Researcher: How does a nanobody grip a helical surface that mixes acidic, polar and greasy side chains, when burying a polar group means stripping away its water? The target is the PTS system lactose-specific EIIA component.

Target sequence: MDTYPDMVSFSILKNARQAKDLAYKALKKAKDGELEEARRLLSISDAACSAAQQAETELLTFDMTGREHVREHSRDHLMSSILATELVHEMVEKYHSEND

Starting nanobody: EVQLVESGGGLVKPGGSLRLSCAASGLTFWFVRMAWFRQAPGKEREFVSAIRPSGSTKYVDSVKGRFTISRDNAKNSLYLQMNSLRAEDTAVYYCAAMFIFSWSEDDVDYWGQGTLVTVSS

The predicted pose of the binder on its target:
């Protein structure tokens, strides 16, 4: 019935949460001088964001009339996680520049 | 369906300028890393420039200072301002959307059809 779009929405939320958690861990590693580990964690965070974005693009193809909140909720969480990951990328690059 | 449609290509003399545009649909544009690639006759497609959702940019060395990538999230559009054009800039220019920010065409998720830029005297 409506189970597949709900599964897609859950996948977006799961990957978005993972991406955000990994971005924060990467920032902590960079602050500790573990720059290679920070980059590795950011790479995994990027992969989680990519998976969530692929799922979100798929979700846009479904007729969600009457259930727009499901799509909007997952999109809002993805937006938050993409912004967090992008900001941490900028912070890690700035941190490297200042330490050089 | 995801679509990327380029425009603004044409014939221009060396030293001239062109502005390329790419209109995107079928995806949430604000989230996406956008890029321009180009393919000169007889050569492999190469990276030109990319822009993150945050506005941070990257350029191949040969275009730094001459090309400016930008995006307008309200219009779901990507731009490439090309100044001081040279014969070696002659190529088909492709709009690309990536979920992972990369310099490699293998990481591109969606391609446009391309727009031809010819720089000749």
């Amino acid at each position: 019935m409506d189970t597949y779009p709900d599964m897609v929405s859950f996948s977006i939320l799961k990957n978005a949460r993972q991406a955000k958690d990994l971005a924060y861990k990467a920032l902590k590693k960079a602050k500790d001088g573990e720059l290679e580990e920070a980059r590795r964690l950011l790479s995994i965070s990027d992969a989680a964001c990519s998976a969530a974005q692929q799922a979100e693009t798929e979700l846009l193809t479904f007729d969600m009339t009457g259930r727009e909140h499901v799509r909007e909720h997952s999109r809002d969480h993805l937006m938050s996680s993409i912004l967090a990951t992008e900001l941490v990328h900028e912070m890690v690059e700035k941190y490297h520049s200042e330490n050089d | 369906e995801v679509q990327l449609v380029e425009s603004g290509g044409g014939l221009v003399k060396p030293g001239g300028s062109l502005r390329l545009s790419c209109a995107a649909s079928g995806l949430t544009f604000w989230f996406v890393r956008m890029a321009w690639f180009r393919q000169a006759p007889g050569k492999e497609r190469e990276f030109v420039s990319a822009i993150r959702p945050s506005g941070s940019t990257k350029y191949v060395d040969s275009v730094k200072g001459r090309f400016t990538i930008s995006r307008d999230n309200a219009k779901n559009s990507l731009y490439l301002q090309m100044n001081s054009l040279r014969a070696e800039d002659t190529a088909v220019y492709y709009c690309a959307a990536m979920f992972i920010f990369s310099w490699s065409e293998d990481d591109v998720d969606y391609w446009g059809q391309g727009t031809l830029v010819t720089v000749s005297s």

Modeller: Every structure here, and every gain, loss or tie, is computed rather than measured.

Researcher: The binder's R33 (CDR1) hydrogen-bonds to target Q53 and salt-bridges E86, its P53 (CDR2) touches target E86, and its F99 (CDR3) covers target S50, Q53 and Q54. Does R33Y+P53R+F99Q improve binding, or is it a liability?

Modeller: It's a predicted liability. No reliable pose emerges, and the replacements' individual effects can't be separated.

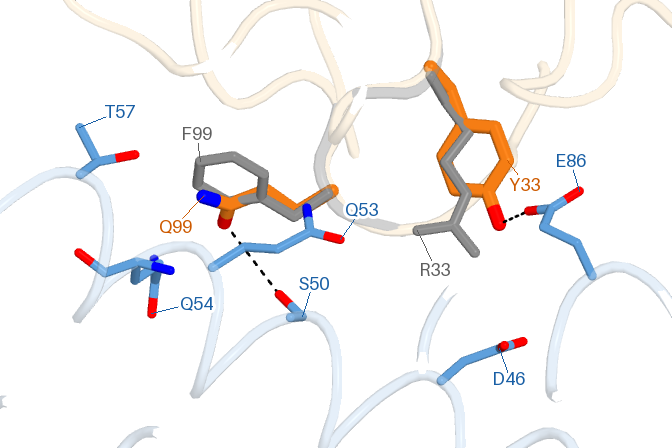
F99Q and R33Y near target Q53, Q54 and E86, with old side chains gray, new ones orange and target residues blue. These views use one predicted model apiece and draw its polar contacts as dashes; the text counts only contacts that most of the models share.

Researcher: Binder S54, in CDR2, grazes target E86 and E90. True or false: S54G weakens binding.

Modeller: True, in the prediction. The binder's placement becomes uncertain, perhaps because glycine loosens the loop.

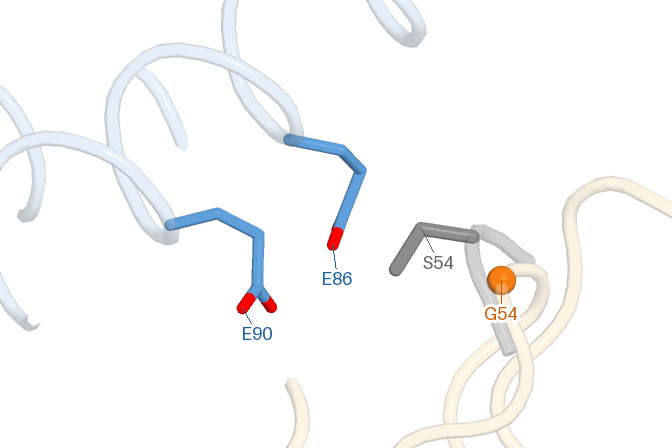
S54G beside target E86 and E90.

Researcher: Binder F31, in CDR1, nestles among target Q53, R75, L78, M79 and I82. Say we introduce F31N. Gain, loss or no real change?

Modeller: A predicted loss, with no dependable pose. Small, polar asparagine probably can't cover this largely hydrophobic patch.

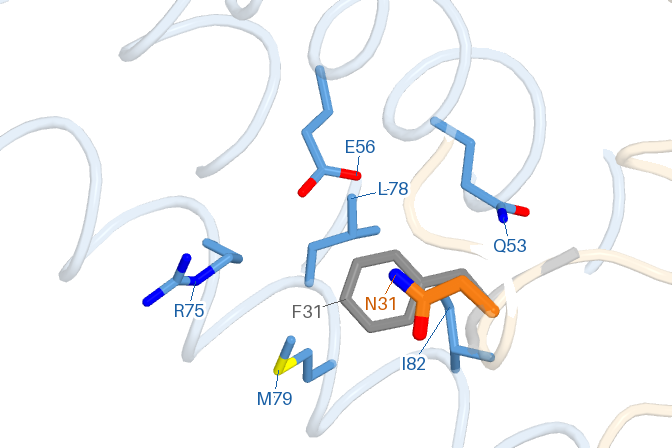
F31N among target Q53, R75, L78, M79 and I82.

Researcher: Assess whether S54D, replacing the serine near target E86 and E90, damages binding.

Modeller: It does; modelled binding suffers. The pose is unresolved, but both glutamates would plausibly repel aspartate.

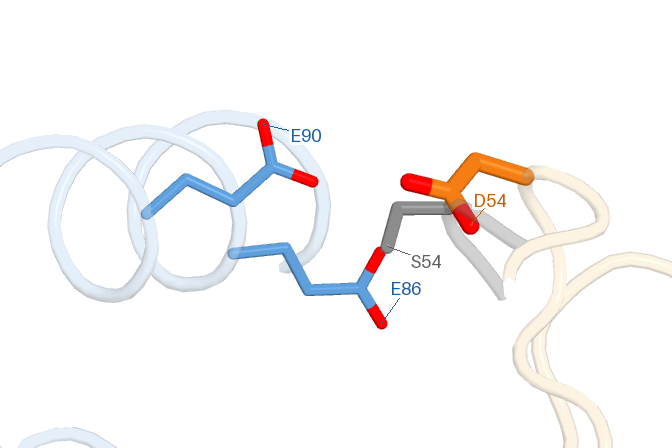
S54D beside target E86 and E90.

Researcher: Binder W30, in CDR1, rests against target M79. Is W30S tolerated without loss of affinity?

Modeller: Yes, and predicted affinity even improves, making this the best design so far. Serine makes no lasting target contact, so the contacts don't explain the gain.

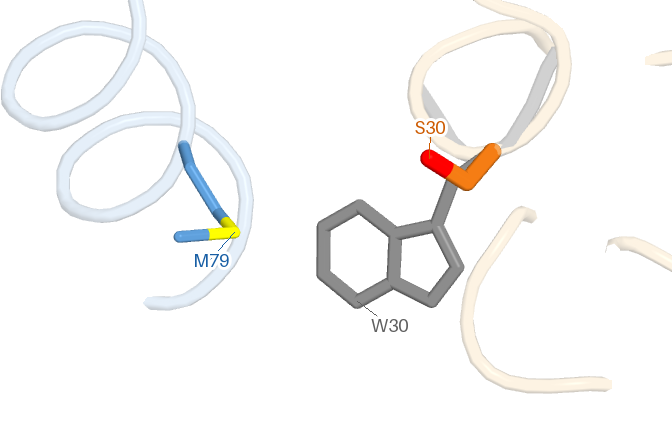
W30S beside target M79.

Researcher: With W30S carried forward, does R33Q help or hurt? That arginine bonds to target Q53 and E86.

Modeller: It's predicted to hurt badly. The mutant has no trustworthy pose, probably because neutral glutamine can't replace the salt bridge.

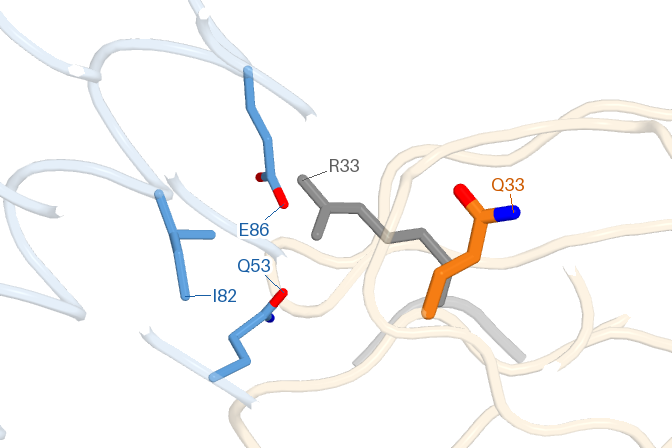
R33Q near target Q53, I82 and E86.

Researcher: Binder I100, in CDR3, leans on target S50. True or false: I100R weakens binding.

Modeller: False, predicted binding strengthens, so I100R joins the best design so far. Arginine lies against target D46 and A47, and its salt bridge to D46 likely helps. Binder F101 also gains contacts with target D46, E86 and H89, although the binder's R33 and R52 lose their respective bonds to target Q53 and E86.

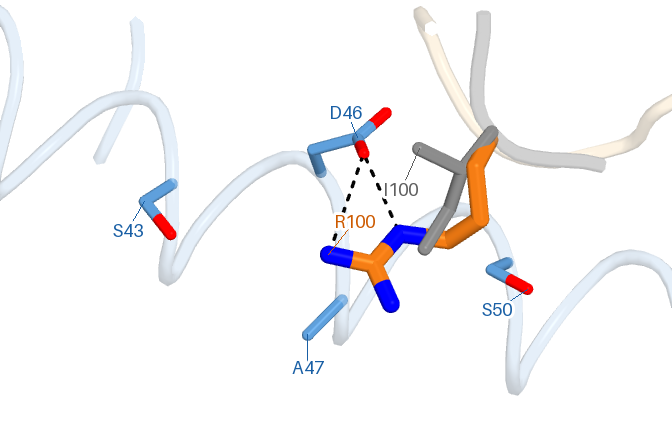
I100R near target D46, A47 and S50.

Researcher: Binder R52, in CDR2, now touches target E86 and salt-bridges E90. Say we introduce R52I. Gain, loss or no real change?

Modeller: No real change is predicted, so R52 stays. Isoleucine still touches target E86, and binder P53 now meets target I82, perhaps offsetting the lost bridge.

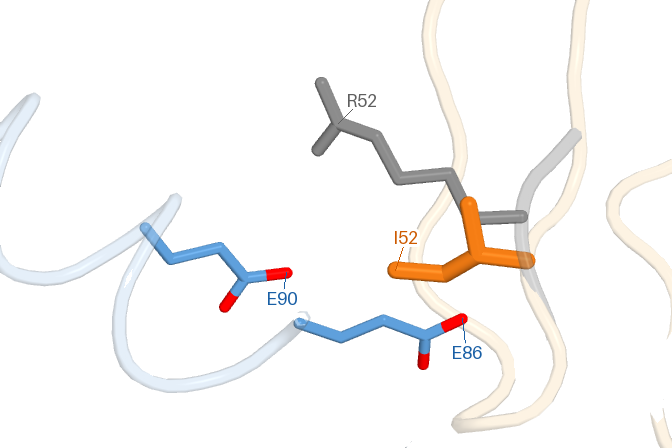
R52I beside target E86 and E90.

Researcher: Binder L27, in CDR1, only brushes target T57 and L60. Assess whether L27F damages binding.

Modeller: It does; computed binding suffers. Phenylalanine brushes the same residues, and binder R52 regains its bridge to target E86, leaving the loss unexplained.

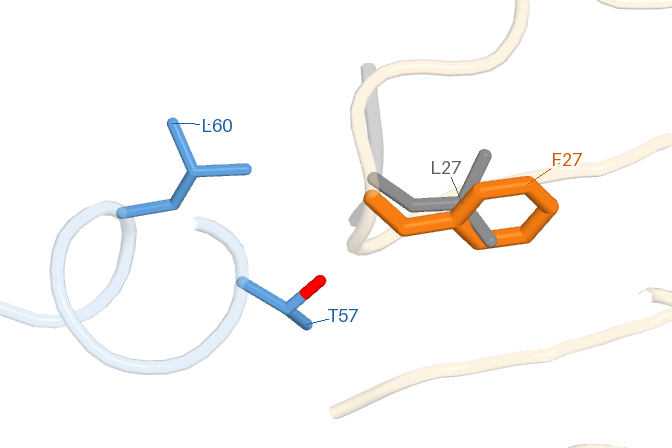
L27F near target T57 and L60.

Researcher: Binder S54 now just skims target E86. Is S54H tolerated?

Modeller: Yes, with predicted affinity about unchanged, so it isn't kept. Histidine reaches target L83, and binder R52 bridges target E86 again. It may be tolerated because it brings neither glycine's flexibility nor aspartate's negative charge.

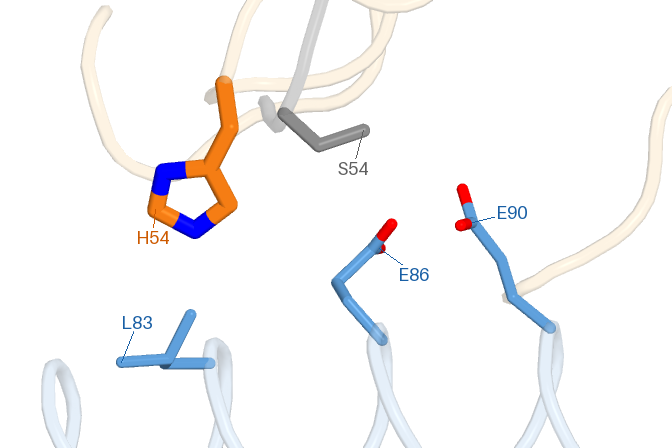
S54H near target L83, E86 and E90.

Researcher: The binder's G26 (CDR1) grazes target T57 and L60, its F99 covers target S50, Q53 and Q54, and its F101 (CDR3) contacts target D46, E86 and H89. Is G26A+F99I+F101Y an improvement or a liability?

Modeller: A severe predicted liability. The binder shifts: its Y101 finds target D46, C49, T85 and E86, but its I99 hardly touches the target, and its R33 and R52 lose their salt bridges. Those losses probably outweigh the new contacts, though this mutant isolates no culprit.

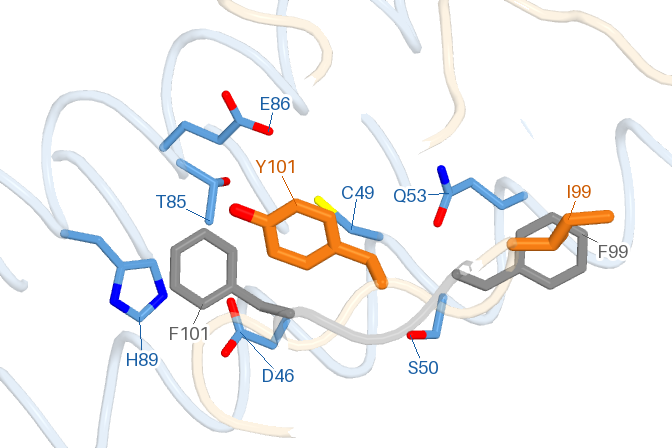
F101Y and F99I near target D46, S50, Q53 and E86, with the old binder laid onto the new pose.

Researcher: True or false: F99Y, altering the ring against target S50, Q53 and Q54, weakens binding.

Modeller: False; predicted binding barely shifts, and F99 stays. Tyrosine keeps that packing and adds a hydrogen bond to target T57, which may only repay the cost of dehydrating its hydroxyl.

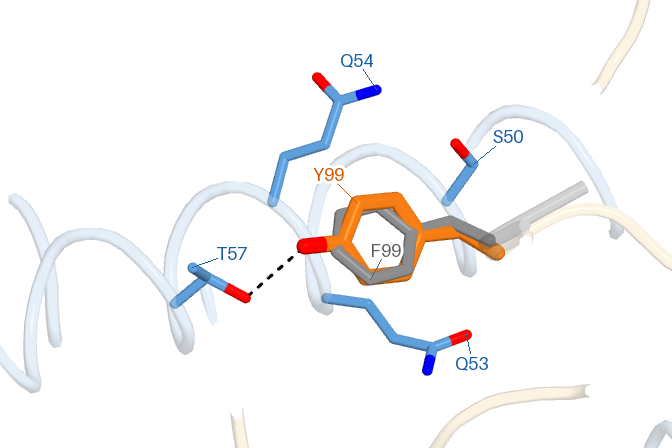
F99Y beside target S50, Q53, Q54 and T57.

Researcher: Say we swap that ring on target S50, Q53 and Q54 for a charge, with F99R. Gain, loss or no real change?

Modeller: A large predicted loss. Arginine merely grazes target S50, while binder R100 loses its packing with target A47, and binder F101 with target E86. The ring apparently supports its CDR3 neighbours too.

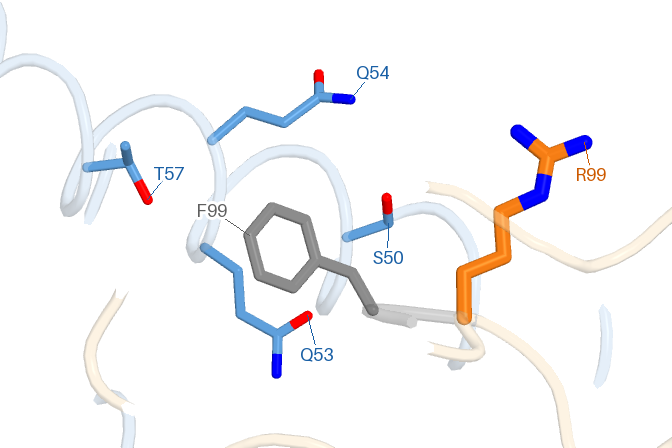
F99R near target S50, Q53, Q54 and T57.

Researcher: Assess whether F99I alone, replacing the ring on that same patch, damages binding.

Modeller: It does; modelled binding suffers greatly. The binder shifts, leaving isoleucine a backbone hydrogen bond to target Q53 and breaking the salt bridges to target E86 and E90. This resembles G26A+F99I+F101Y, suggesting F99I could account for that loss.

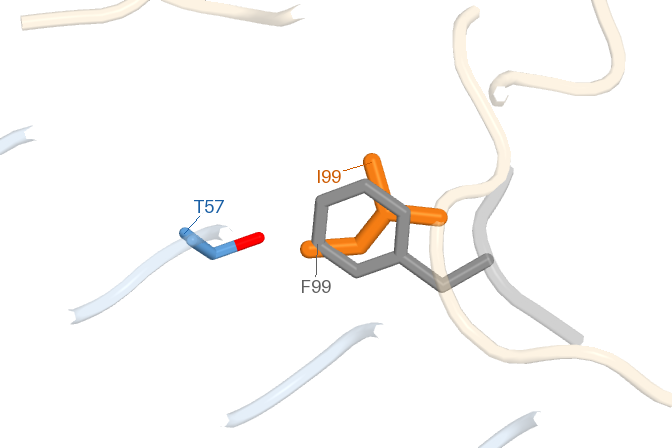
F99I near target T57, with the old binder laid onto the new pose.

Researcher: Binder R33 salt-bridges target E86. Is R33Y tolerated without loss of affinity?

Modeller: No, predicted affinity falls. Tyrosine touches and hydrogen-bonds to target E86, but binder F101 loses its hold on target D46, E86 and H89. As with glutamine, a neutral donor seems a poor substitute for the charge.

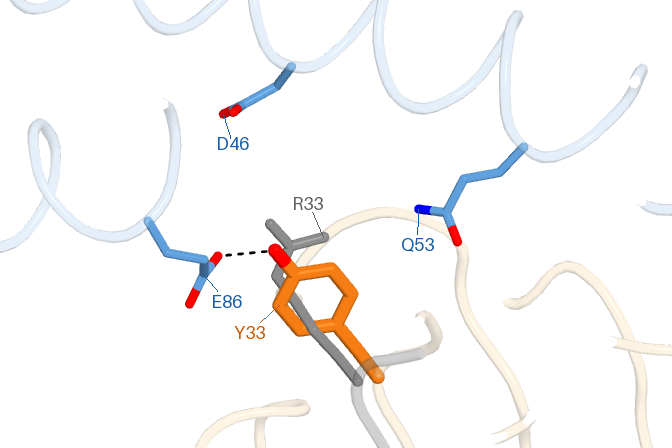
R33Y near target D46, Q53 and E86.

Researcher: R33Q+R52L+F99R replaces the arginines bridging target E86 and E90, plus the ring on target S50, Q53 and Q54. Improvement or liability?

Modeller: A major predicted liability, with no credible pose. That fits the large losses from R33Q and F99R separately; R52L's share is unknown.

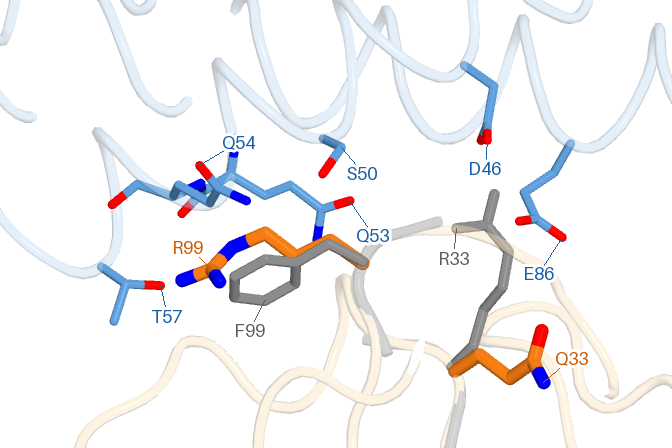
F99R and R33Q near target S50, Q53, Q54 and E86, with the mutant laid onto the earlier design's pose.

Researcher: True or false: F99V, shrinking the side chain that covers target S50, Q53 and Q54, weakens binding.

Modeller: True, it's predicted to be far weaker. Valine scarcely reaches target Q53, and the binder shifts, losing its bridges to target E86 and E90. Like isoleucine, it seems unable to brace the pose.

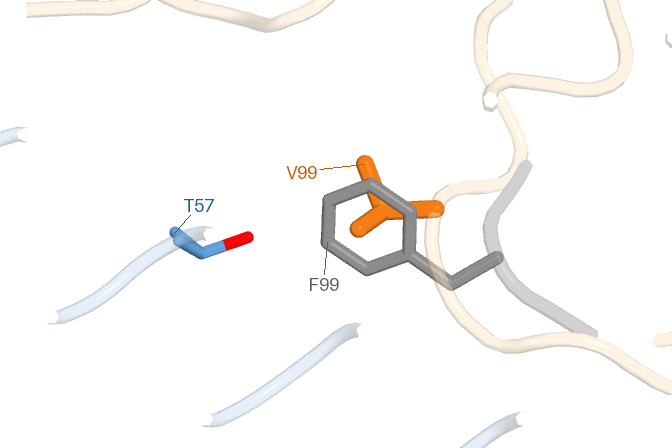
F99V near target T57, with the old binder laid onto the new pose.

Researcher: The binder's V32 (CDR1) grazes target Q53, its P53 skims target I82 and E86, and its R100 touches target A47 and salt-bridges D46. Say we introduce V32T+P53F+R100M. Gain, loss or no real change?

Modeller: A predicted gain, and all three enter the best design so far. Threonine hydrogen-bonds to target Q53. Phenylalanine covers target M79, I82 and L83, while its backbone and binder S54's bond to target E86. Methionine lies against target D46 and S50, without the salt bridge. Burying the hydrophobic patch plausibly helps, but no single replacement can be credited.

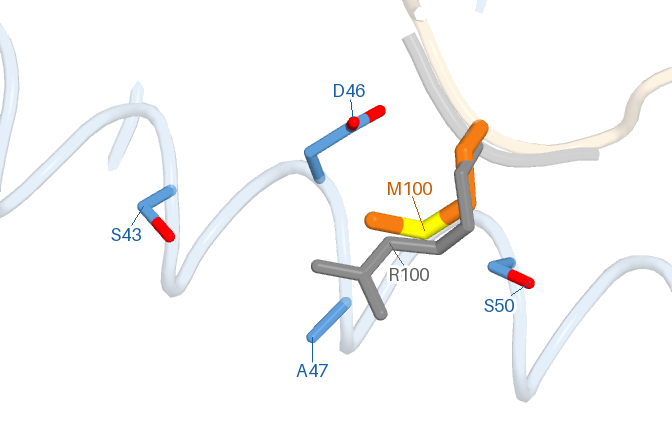
R100M near target D46, A47 and S50.

Researcher: Binder F99 still covers target S50, Q53 and Q54. Assess whether F99L damages binding.

Modeller: It does; predicted binding suffers sharply. Leucine touches the same residues, while binder R33 loses packing with target E86 and gains a bridge to target D46. These contacts don't readily explain so large a loss; a flat ring may simply fit better.

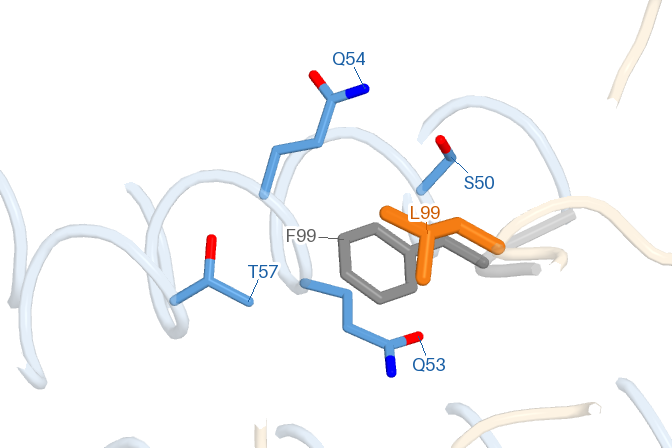
F99L beside target S50, Q53, Q54 and T57.

Researcher: Which design ranks highest overall?

Modeller: W30S+V32T+P53F+I100M, relative to the start, which it is predicted to outperform by far.

Final nanobody: EVQLVESGGGLVKPGGSLRLSCAASGLTFSFTRMAWFRQAPGKEREFVSAIRFSGSTKYVDSVKGRFTISRDNAKNSLYLQMNSLRAEDTAVYYCAAMFMFSWSEDDVDYWGQGTLVTVSS

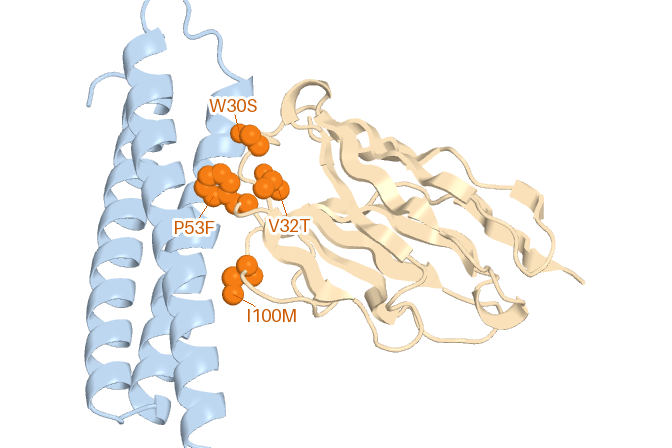
The whole final complex, with the target pale blue, the binder pale orange and side chains that differ from the start as orange spheres.

Researcher: What does this target want from a binder?

Modeller: The predictions favor aromatic rings at binder position 99, against target S50, Q53 and Q54, and at binder position 31, against target L78, M79 and I82. They also favor arginine at binder position 33, opposite target E86.

Around that core, they prefer serine to tryptophan at binder position 30, and favor binder T32, F53 and M100 as a set, supplying a hydrogen bond and nonpolar packing. Arginine also beats isoleucine at binder position 100, near target D46, whereas binder R52's charge appears dispensable.

On the binder, they argue against aliphatic side chains or arginine at 99, glutamine or tyrosine at 33, asparagine at 31, phenylalanine at 27, and glycine or aspartate at 54.